The starting design is a nanobody set against an Immunity protein 35 domain-containing protein from Streptomyces, touching it with all three CDR loops and part of the framework.

Target: MIEESRARELAAEFAKGKSSEMELAIAPEPPVRRGNVAYFACQSTEFLRTGNWRDMAIGNGPVAVDLVTGECHMLGAVEAAEMEL

Starting nanobody: EVQLVESGGGLVKPGGSLRLSCAASGFTFSKYIGAWFRQAPGKEREFVSAINDGGDTIYADSVKGRFTISRDNAKNSLYLQMNSLRAEDTAVYYCAAFRYGRGFFLFYYWGQGTLVTVSS

Predicted complex (target, then binder):
């Protein structure tokens, strides 16, 4: 199984590739673990720096990392709500 | 039971207007950021507008100047006034209410959507 620190690196790299409007980053808090998947909170780099709600990326969800394969995907806000994340 | 129920969608000609409503129940809507999203066929759901608990607003660039978000916390309601409608505004429009839950995880409630069709 991939260690959390490596999974966070994979999630961060994935998040950088996902948005053309805002630079996205992985928040510093621990991931939520559900089985073999780690969910990392994702938000704009600027919002993480400023806390200003106008800098917030809205509508994205967390980055899921499969701890067995290293595969990443980003949840939509709908999917994240259904999973109670 | 939490519900967000959208209404006011329909068919309108380009240049026309529609007003969408969203009725919230089962939670304290006034403590949430209210938002509208839309999803056109074959596309990802995209952000349209948001209004925070203090009434401050954000708009996507594509709708700025044409759409106006508002809320009535006494009625647990969220609104979207859509003016100067264009064909590219055709989508299912979703009401959402969200806030930060744990840390930077966003917590959302979603409505089921209302269809807006802008066509000649």
């Amino acid at each position: 199984m991939i260690e959390e620190s490596r999974a966070r690196e994979l999630a961060a790299e994935f998040a950088k590739g996902k948005s053309s409007e805002m630079e996205l980053a992985i928040a510093p808090e621990p991931p939520v673990r559900r089985g073999n998947v780690a969910y990392f909170a994702c938000q704009s780099t600027e919002f993480l720096r400023t806390g200003n709600w106008r800098d917030m990326a809205i509508g994205n969800g967390p980055v899921a990392v499969d701890l067995v394969t290293g595969e990443c995907h980003m949840l939509g806000a709908v999917e994240a709500a259904e999973m109670e994340l | 039971e939490v519900q967000l129920v959208e209404s006011g969608g329909g068919l309108v000609k380009p240049g026309g207007s529609l007003r969408l409503s969203c009725a919230a129940s089962g939670f304290t809507f006034s403590k949430y950021i209210g938002a509208w999203f839309r999803q056109a066929p074959g596309k990802e759901r995209e952000f349209v507008s948001a209004i925070n608990d203090g009434g401050d607003t954000i708009y996507a660039d594509s709708v700025k100047g044409r759409f106006t978000i508002s809320r009535d916390n006494a009625k647990n309601s969220l609104y979207l006034q859509m003016n100067s409608l264009r064909a590219e505004d055709t989508a299912v429009y979703y009401c959402a209410a969200f806030r930060y839950g744990r840390g930077f995880f966003l917590f959302y409630y979603w409505g089921q959507g209302t269809l807006v069709t802008v066509s000649s």

Numbering is sequential along each chain. The binder's CDR2 gathers around target Trp53 and Arg54, CDR3 spreads aromatic rings across a largely hydrophobic surface, and the framework meets target Ile58, Gly59, Ala77 and Val78. Every structure and outcome here is computed, not measured at the bench. Each variant is compared with its parent, the best design so far.

## Asn52Ile and Tyr100Leu

Binder Asn52 touches target Trp53, while Tyr100 hydrogen-bonds to target Gln43 and meets target Phe47 and Met56. Do these mutations weaken or strengthen the grip?

They weaken the predicted grip, and the parent stays. No reliable pose emerges, so the contacts cannot say why.

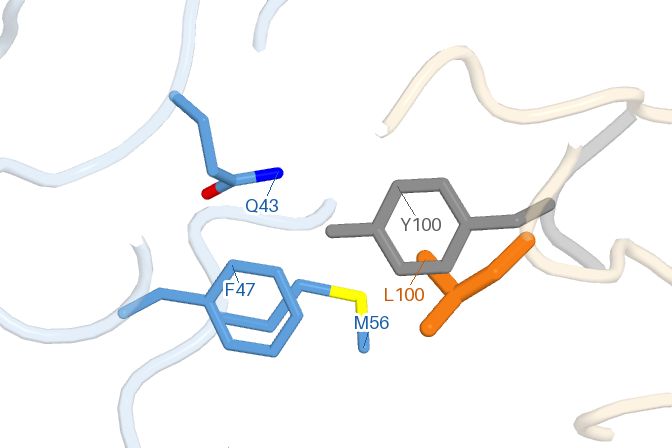
Tyr100Leu near target Gln43, Phe47 and Met56, with the old side chain gray, the new one orange and target residues blue. Throughout, dashed lines are the polar contacts of just the one model drawn; a bond that most other predictions lack is treated as absent in the text.

## Gly103Ser, Phe105Leu and Leu106Tyr

Binder Gly103 and Leu106 only graze the target, but Phe105 nestles among target Val32, Tyr39, Pro62 and their neighbors. Does this variant hold on as well?

No, its predicted hold is far poorer, with no dependable pose. Leucine may be too small to replace the ring, though three changes share the result.

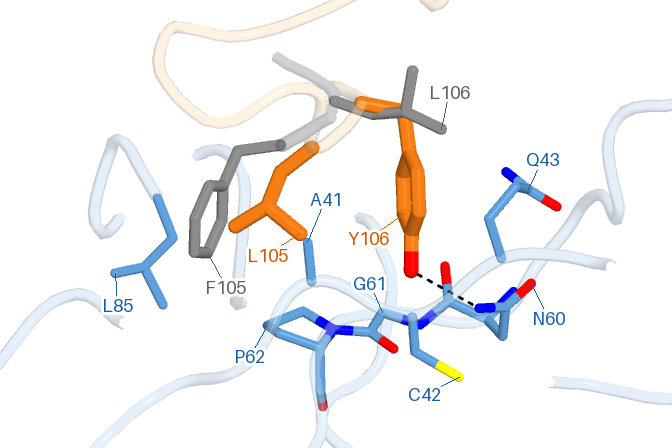
Phe105Leu and Leu106Tyr near target Ala41, Gln43, Pro62 and Leu85.

## Asp56Ile and Tyr100Met

Binder Asp56 forms a salt bridge with target Arg54 and a hydrogen bond with target Trp53; Tyr100 bonds to target Gln43. How do these mutations alter the interaction?

The modelled interaction is diminished and the pose uncertain. Neither replacement can keep those polar contacts, a plausible cost.

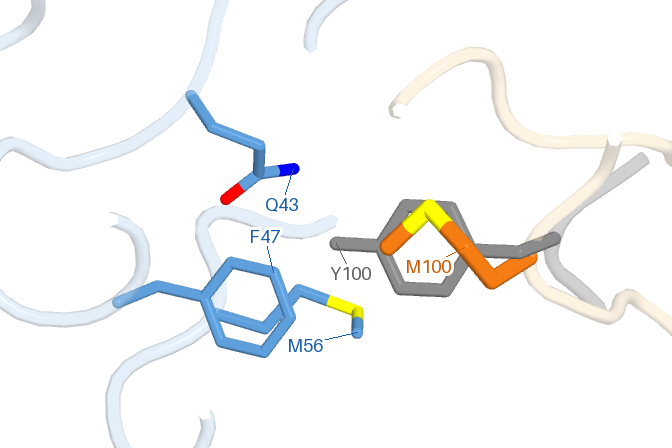
Tyr100Met beside target Gln43, Phe47 and Met56.

## Ile58Trp and Tyr100Leu

Binder Ile58 rests against target Trp53 and Arg54, and Tyr100 against target Phe47 and Met56. Does this pair gain affinity?

No, predicted affinity falls. Tryptophan might crowd the CDR2 site, but there is no trustworthy pose to check.

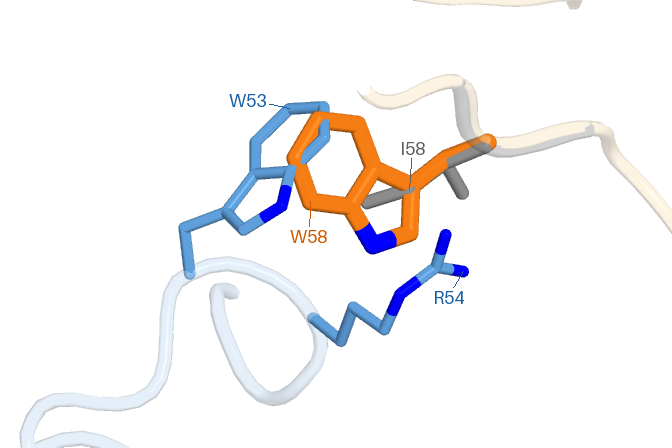
Ile58Trp overlaid on the parent's pose, with target Trp53 and Arg54.

## Asn52Ile and Phe104Tyr

Binder Asn52 meets target Trp53, and Phe104 lies among target Ala27, Pro28, Glu29, Phe47 and Leu48. Is the grip weaker or stronger?

It is predicted to be far weaker, with the pose unresolved. The added hydroxyl may fit poorly, although its effect is not isolated.

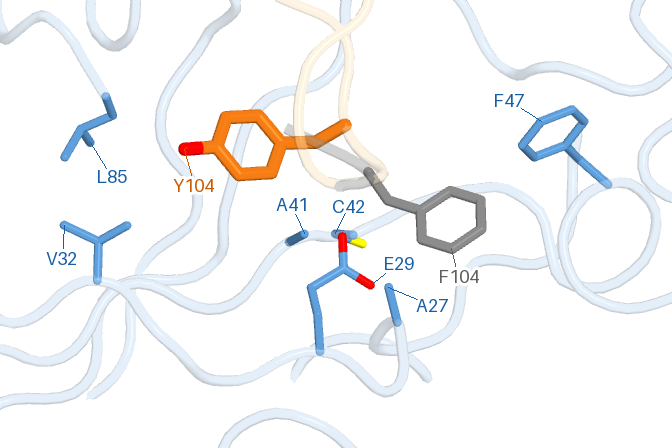
Phe104Tyr among target Ala27, Glu29, Ala41 and Phe47.

## Phe104Val and Leu106Thr

Binder Phe104 also makes a backbone hydrogen bond with target Glu29, while Leu106 brushes target Met56. Do smaller, branched residues hold on as well?

No, the expected hold is poorer. Without a credible pose, the cause remains open.

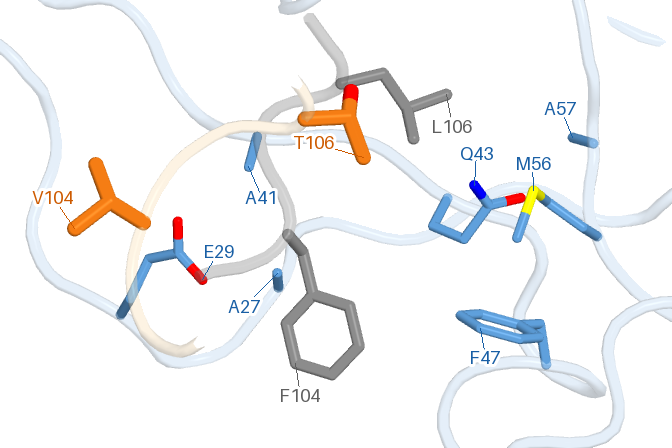
Phe104Val and Leu106Thr overlaid on the parent's pose, near target Glu29, Phe47 and Met56.

## Thr57Asp and Phe98Trp

Binder Thr57 has a backbone hydrogen bond with target Arg54, and Phe98 presses on target Met56 and Ile58. What happens to the interaction?

The computed interaction is diminished, and the starting design remains the parent. The larger ring may lack room, but the pose is too uncertain to tell.

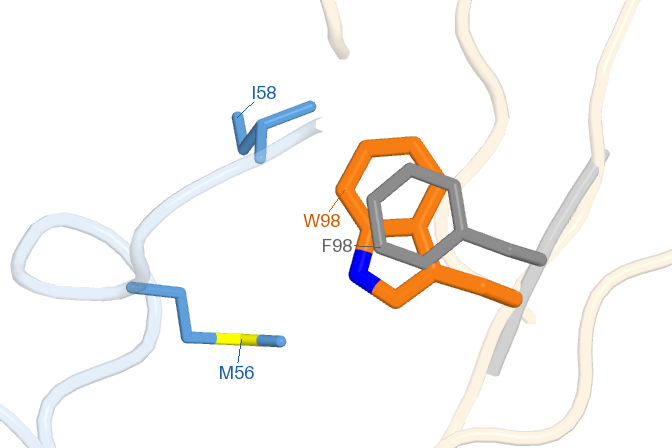
Phe98Trp beside target Met56 and Ile58.

## Thr57Ser and Ile58Lys

Both binder residues contact target Arg54, and binder Ile58 also touches target Trp53. Do these mutations bring a gain in affinity?

Yes, predicted affinity improves, and this variant becomes the parent. Ser57 keeps the backbone bond. Lys58 lies against target Trp53 and Ile58 and hydrogen-bonds to the target backbone at Trp53 and Met56, although binder Asp56 loses its hydrogen bond. Lysine probably suits the site because its carbon chain packs while its amine reaches carbonyl oxygens.

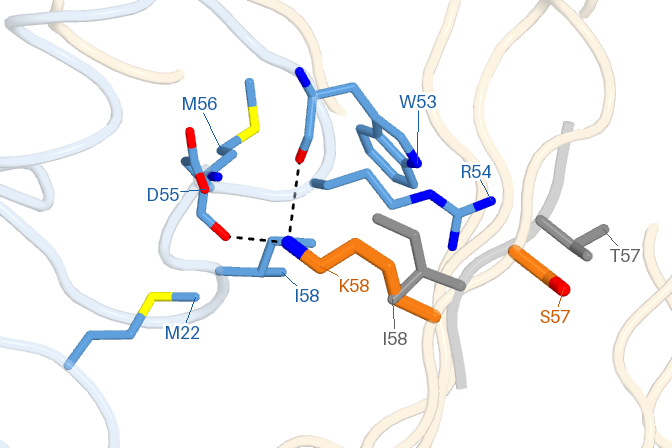
Ile58Lys and Thr57Ser near target Trp53, Arg54, Met56 and Ile58.

## Asn52Phe and Phe98Met

In this parent, binder Asn52 touches target Trp53 and Phe98 touches target Ile58. Does the grip loosen or tighten?

The predicted grip loosens greatly, leaving no reliable pose. Either added bulk at 52 or the missing ring at 98 could be responsible.

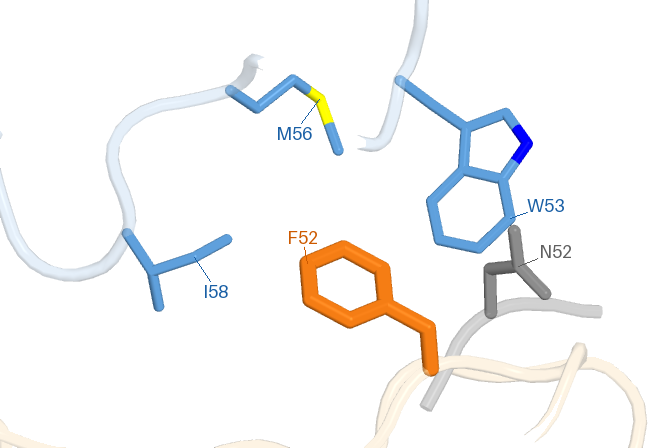
Asn52Phe near target Trp53, Met56 and Ile58.

## Ala50Leu and Tyr108Phe

Binder Ala50 sits against target Trp53, while Tyr108 meets target Ala77 and hydrogen-bonds to the backbone of target Gly59. Does the variant hold as well as its parent?

No, it is modelled to hold far less well, in an uncertain pose. Leucine may crowd the tryptophan, and phenylalanine lacks the bonding hydroxyl.

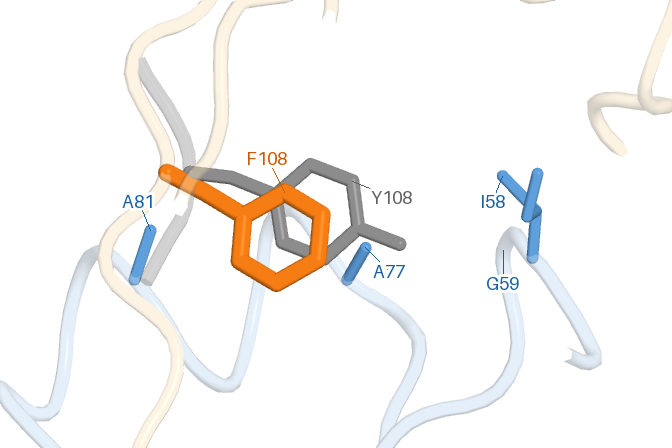
Tyr108Phe overlaid on the parent's pose, near target Gly59 and Ala77.

## Asn52Ile, Gly103Asn and Phe104Gly

Binder Asn52 contacts target Trp53, Gly103 skims target Glu29, and Phe104 covers the patch around target Ala27 and Phe47. How does the interaction change?

The predicted interaction is enhanced, and all three mutations carry forward. Ile52 still meets target Trp53, while Asn103 and Gly104 scarcely reach the target. Binder Asp56 regains its hydrogen bond, Lys58 moves one backbone bond from target Trp53 to Arg54, and Tyr100 loses target Gln43 and Met56.

So a ring with extensive contacts proves dispensable. Glycine may let CDR3 relax in a way tyrosine and valine cannot. Notice, too, that Asn52Ile also appears in two weaker variants: a mutation cannot be judged apart from its companions.

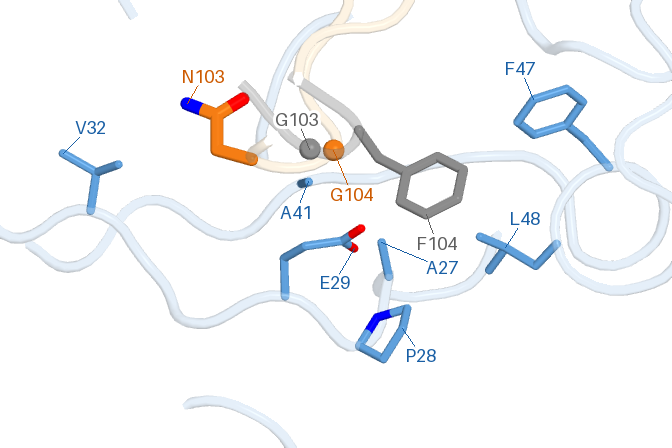
Phe104Gly and Gly103Asn near target Ala27, Glu29, Ala41 and Phe47.

## Ala50Ile and Lys58Met

Binder Ala50 adjoins target Trp53, and Lys58 bonds to the target backbone at Arg54 and Met56. Do these mutations strengthen or weaken the grip?

They sharply weaken the computed grip, and no pose is dependable. Methionine cannot replace lysine's hydrogen bonds, and bulk at 50 is again suspect.

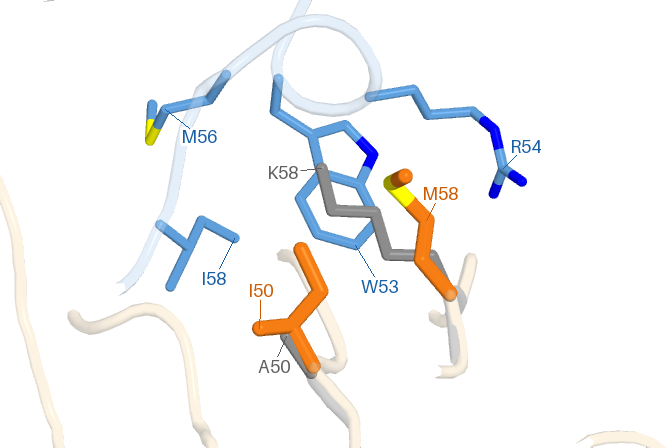
Lys58Met and Ala50Ile overlaid on the parent's pose, with target Trp53, Arg54 and Met56.

## Lys31Asp and Tyr100Leu

Binder Lys31, in CDR1, has no persistent contact, and Tyr100 now rests only on target Phe47. Is the hold maintained?

Yes, it is predicted to be even better, making this the parent. Leu100 keeps target Phe47, Asp31 makes no steady contact, and binder Ile33 loses target Met56. Leucine may suffice now, unlike earlier, because the tyrosine's hydrogen bond is already gone. The contacts do not explain the gain itself.

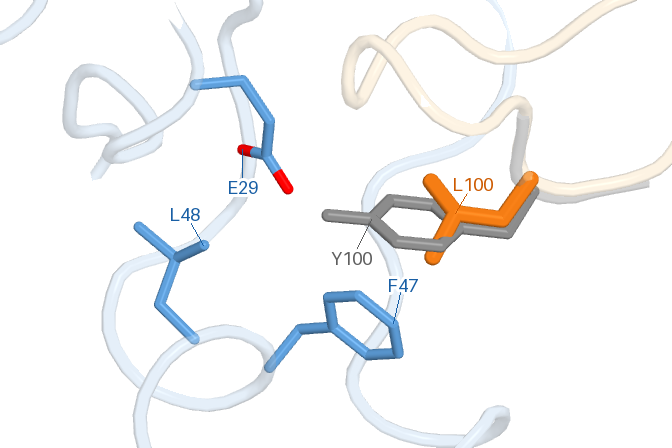
Tyr100Leu near target Glu29, Phe47 and Leu48.

## Ala50Ile, Phe98Ile and Gly104His

Binder Ala50 meets target Trp53, Phe98 covers target Met56 and Ile58, and Gly104 grazes target Glu29 and Ala41. How is the interaction affected?

The modelled interaction is greatly diminished. His104 refills the old ring's patch and bonds to target Glu29, but Ile98 hardly reaches target Ile58. Ile50 contacts target Trp53 and Ile58, while that tryptophan loses binder Ile33 and its hydrogen bond with binder Asp56. Disturbing this central site probably outweighs the added contacts.

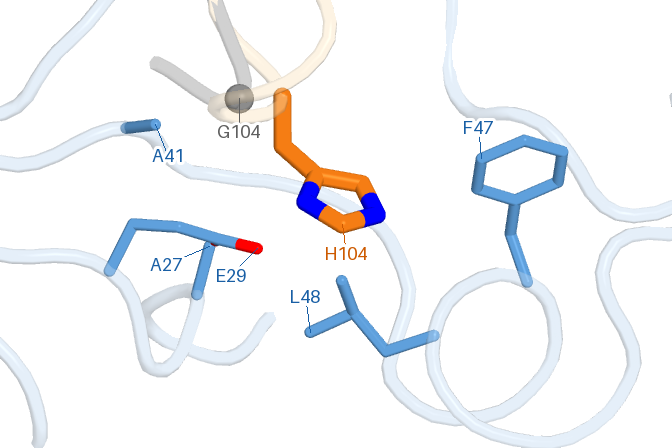
Gly104His among target Ala27, Glu29, Phe47 and Leu48.

## Leu106Tyr and Tyr108Thr

Binder Leu106 now leans on target Met56, and Tyr108 engages target Gly59 and Ala77. Is this a gain-of-affinity pair?

No, expected affinity drops. Tyr106 keeps target Met56 and Thr108 bonds to the target backbone at Asn60 and Ala77, but the pose shifts. Binder Arg45, Phe47 and Ala50 lose their packing, which may cost more than the new bonds return.

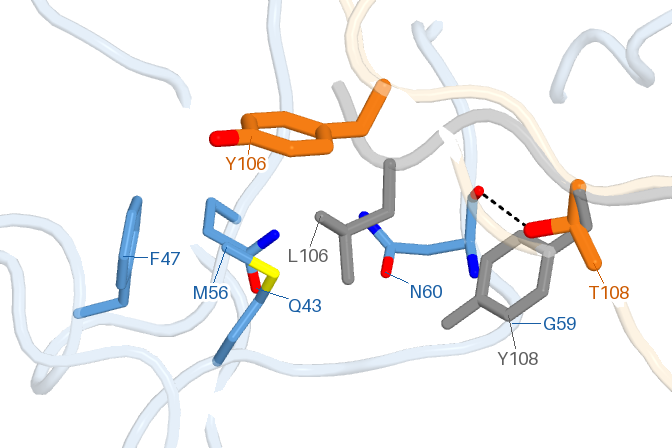
Tyr108Thr and Leu106Tyr near target Met56, Gly59 and Asn60, with the parent overlaid on the new pose.

## Ile52Tyr and Gly104Ala

Binder Ile52 lies against target Trp53, and Gly104 just brushes target Glu29. Does enlarging both tighten or loosen the grip?

It loosens the predicted grip. Tyr52 retains target Trp53 and Ala104 settles against target Glu29, but binder Asp56 loses target Trp53, and Leu100 loses target Phe47. Each larger residue may displace a useful neighbor.

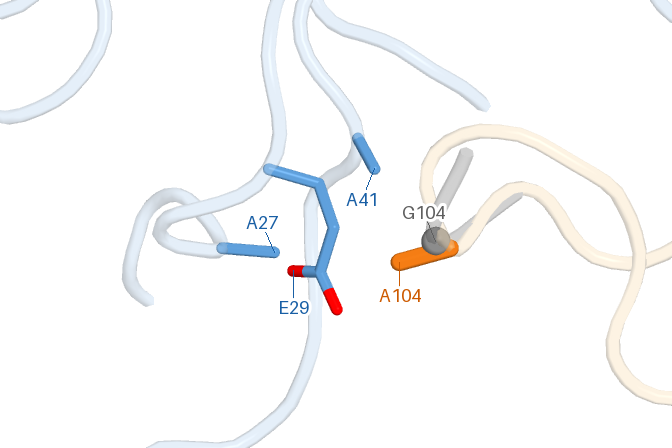
Gly104Ala near target Ala27, Glu29 and Ala41.

## Ile52Asp, Lys58Leu and Tyr108Asn

Binder Ile52 touches target Trp53, while Lys58 and Tyr108 both hydrogen-bond to the target backbone. Does this variant hold on as firmly?

No, its computed hold is far weaker. Asp52 gains a hydrogen bond to target Trp53, but Leu58 and Asn108 only pack, and framework contacts with target Ile58, Gly59 and Val78 are lost. The missing backbone bonds may have kept the nanobody seated.

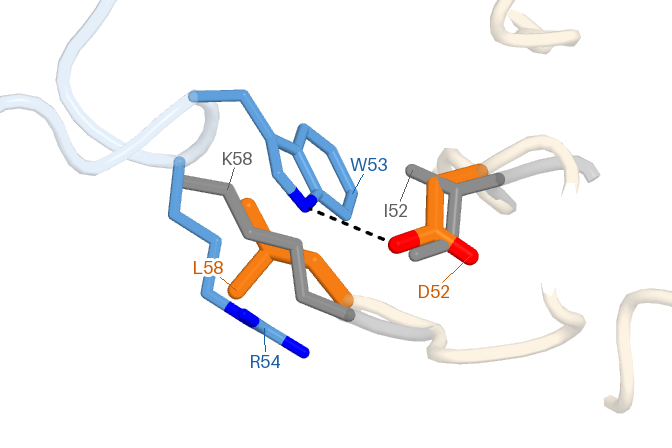
Lys58Leu and Ile52Asp beside target Trp53 and Arg54, with the parent overlaid on the new pose.

## Gly101Leu and Phe107Arg

Binder Gly101 has no lasting target contact, and Phe107 only skims target Leu85. Do these mutations raise affinity?

Yes, predicted affinity improves, and both are kept. Neither new residue steadily touches the target; binder Ile33 regains target Met56, and Phe105 loses target Phe40. The contacts offer no clear explanation, though an effect on loop shape is possible.

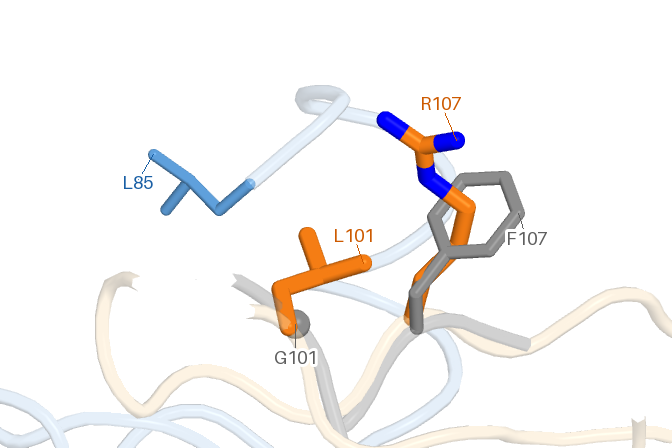
Phe107Arg and Gly101Leu with target Leu85.

## What the predictions favor

The best design is predicted to bind far better than the start, with a confidently modelled interface. It carries Lys31Asp, Asn52Ile, Thr57Ser, Ile58Lys, Tyr100Leu, Gly101Leu, Gly103Asn, Phe104Gly and Phe107Arg.

Final nanobody: EVQLVESGGGLVKPGGSLRLSCAASGFTFSDYIGAWFRQAPGKEREFVSAIIDGGDSKYADSVKGRFTISRDNAKNSLYLQMNSLRAEDTAVYYCAAFRLLRNGFLRYYWGQGTLVTVSS

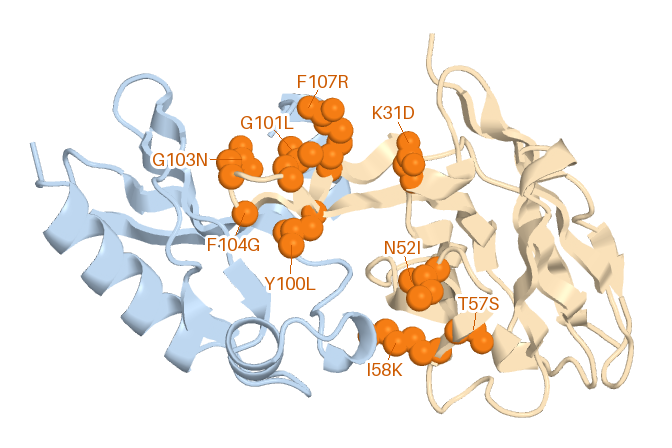
The final complex, with the target pale blue, the binder pale orange and side chains that differ from the start as orange spheres.

The predictions favor surrounding target Trp53 with modest hydrophobic side chains, here binder Ile33, Ala50 and Ile52. They favor polar anchors alongside: binder Asp56 for target Arg54, and Lys58 and Tyr108 for the target backbone. In CDR3, the favored design keeps Phe98 over target Met56 and Ile58, Phe105 near target Val32 and Pro62, and leucines at 100 and 106. Binder Phe37, Arg45, Phe47 and Trp110 seat the framework.

Because mutations come in groups, each preference is an inference. Still, the predictions argue against bulk at binder position 50, aromatic rings at 52, replacing the phenylalanines at 98 and 105, and removing the polar anchors. At 104 they lean toward glycine: more contact at that patch does not appear to make up for disturbing the site around target Trp53.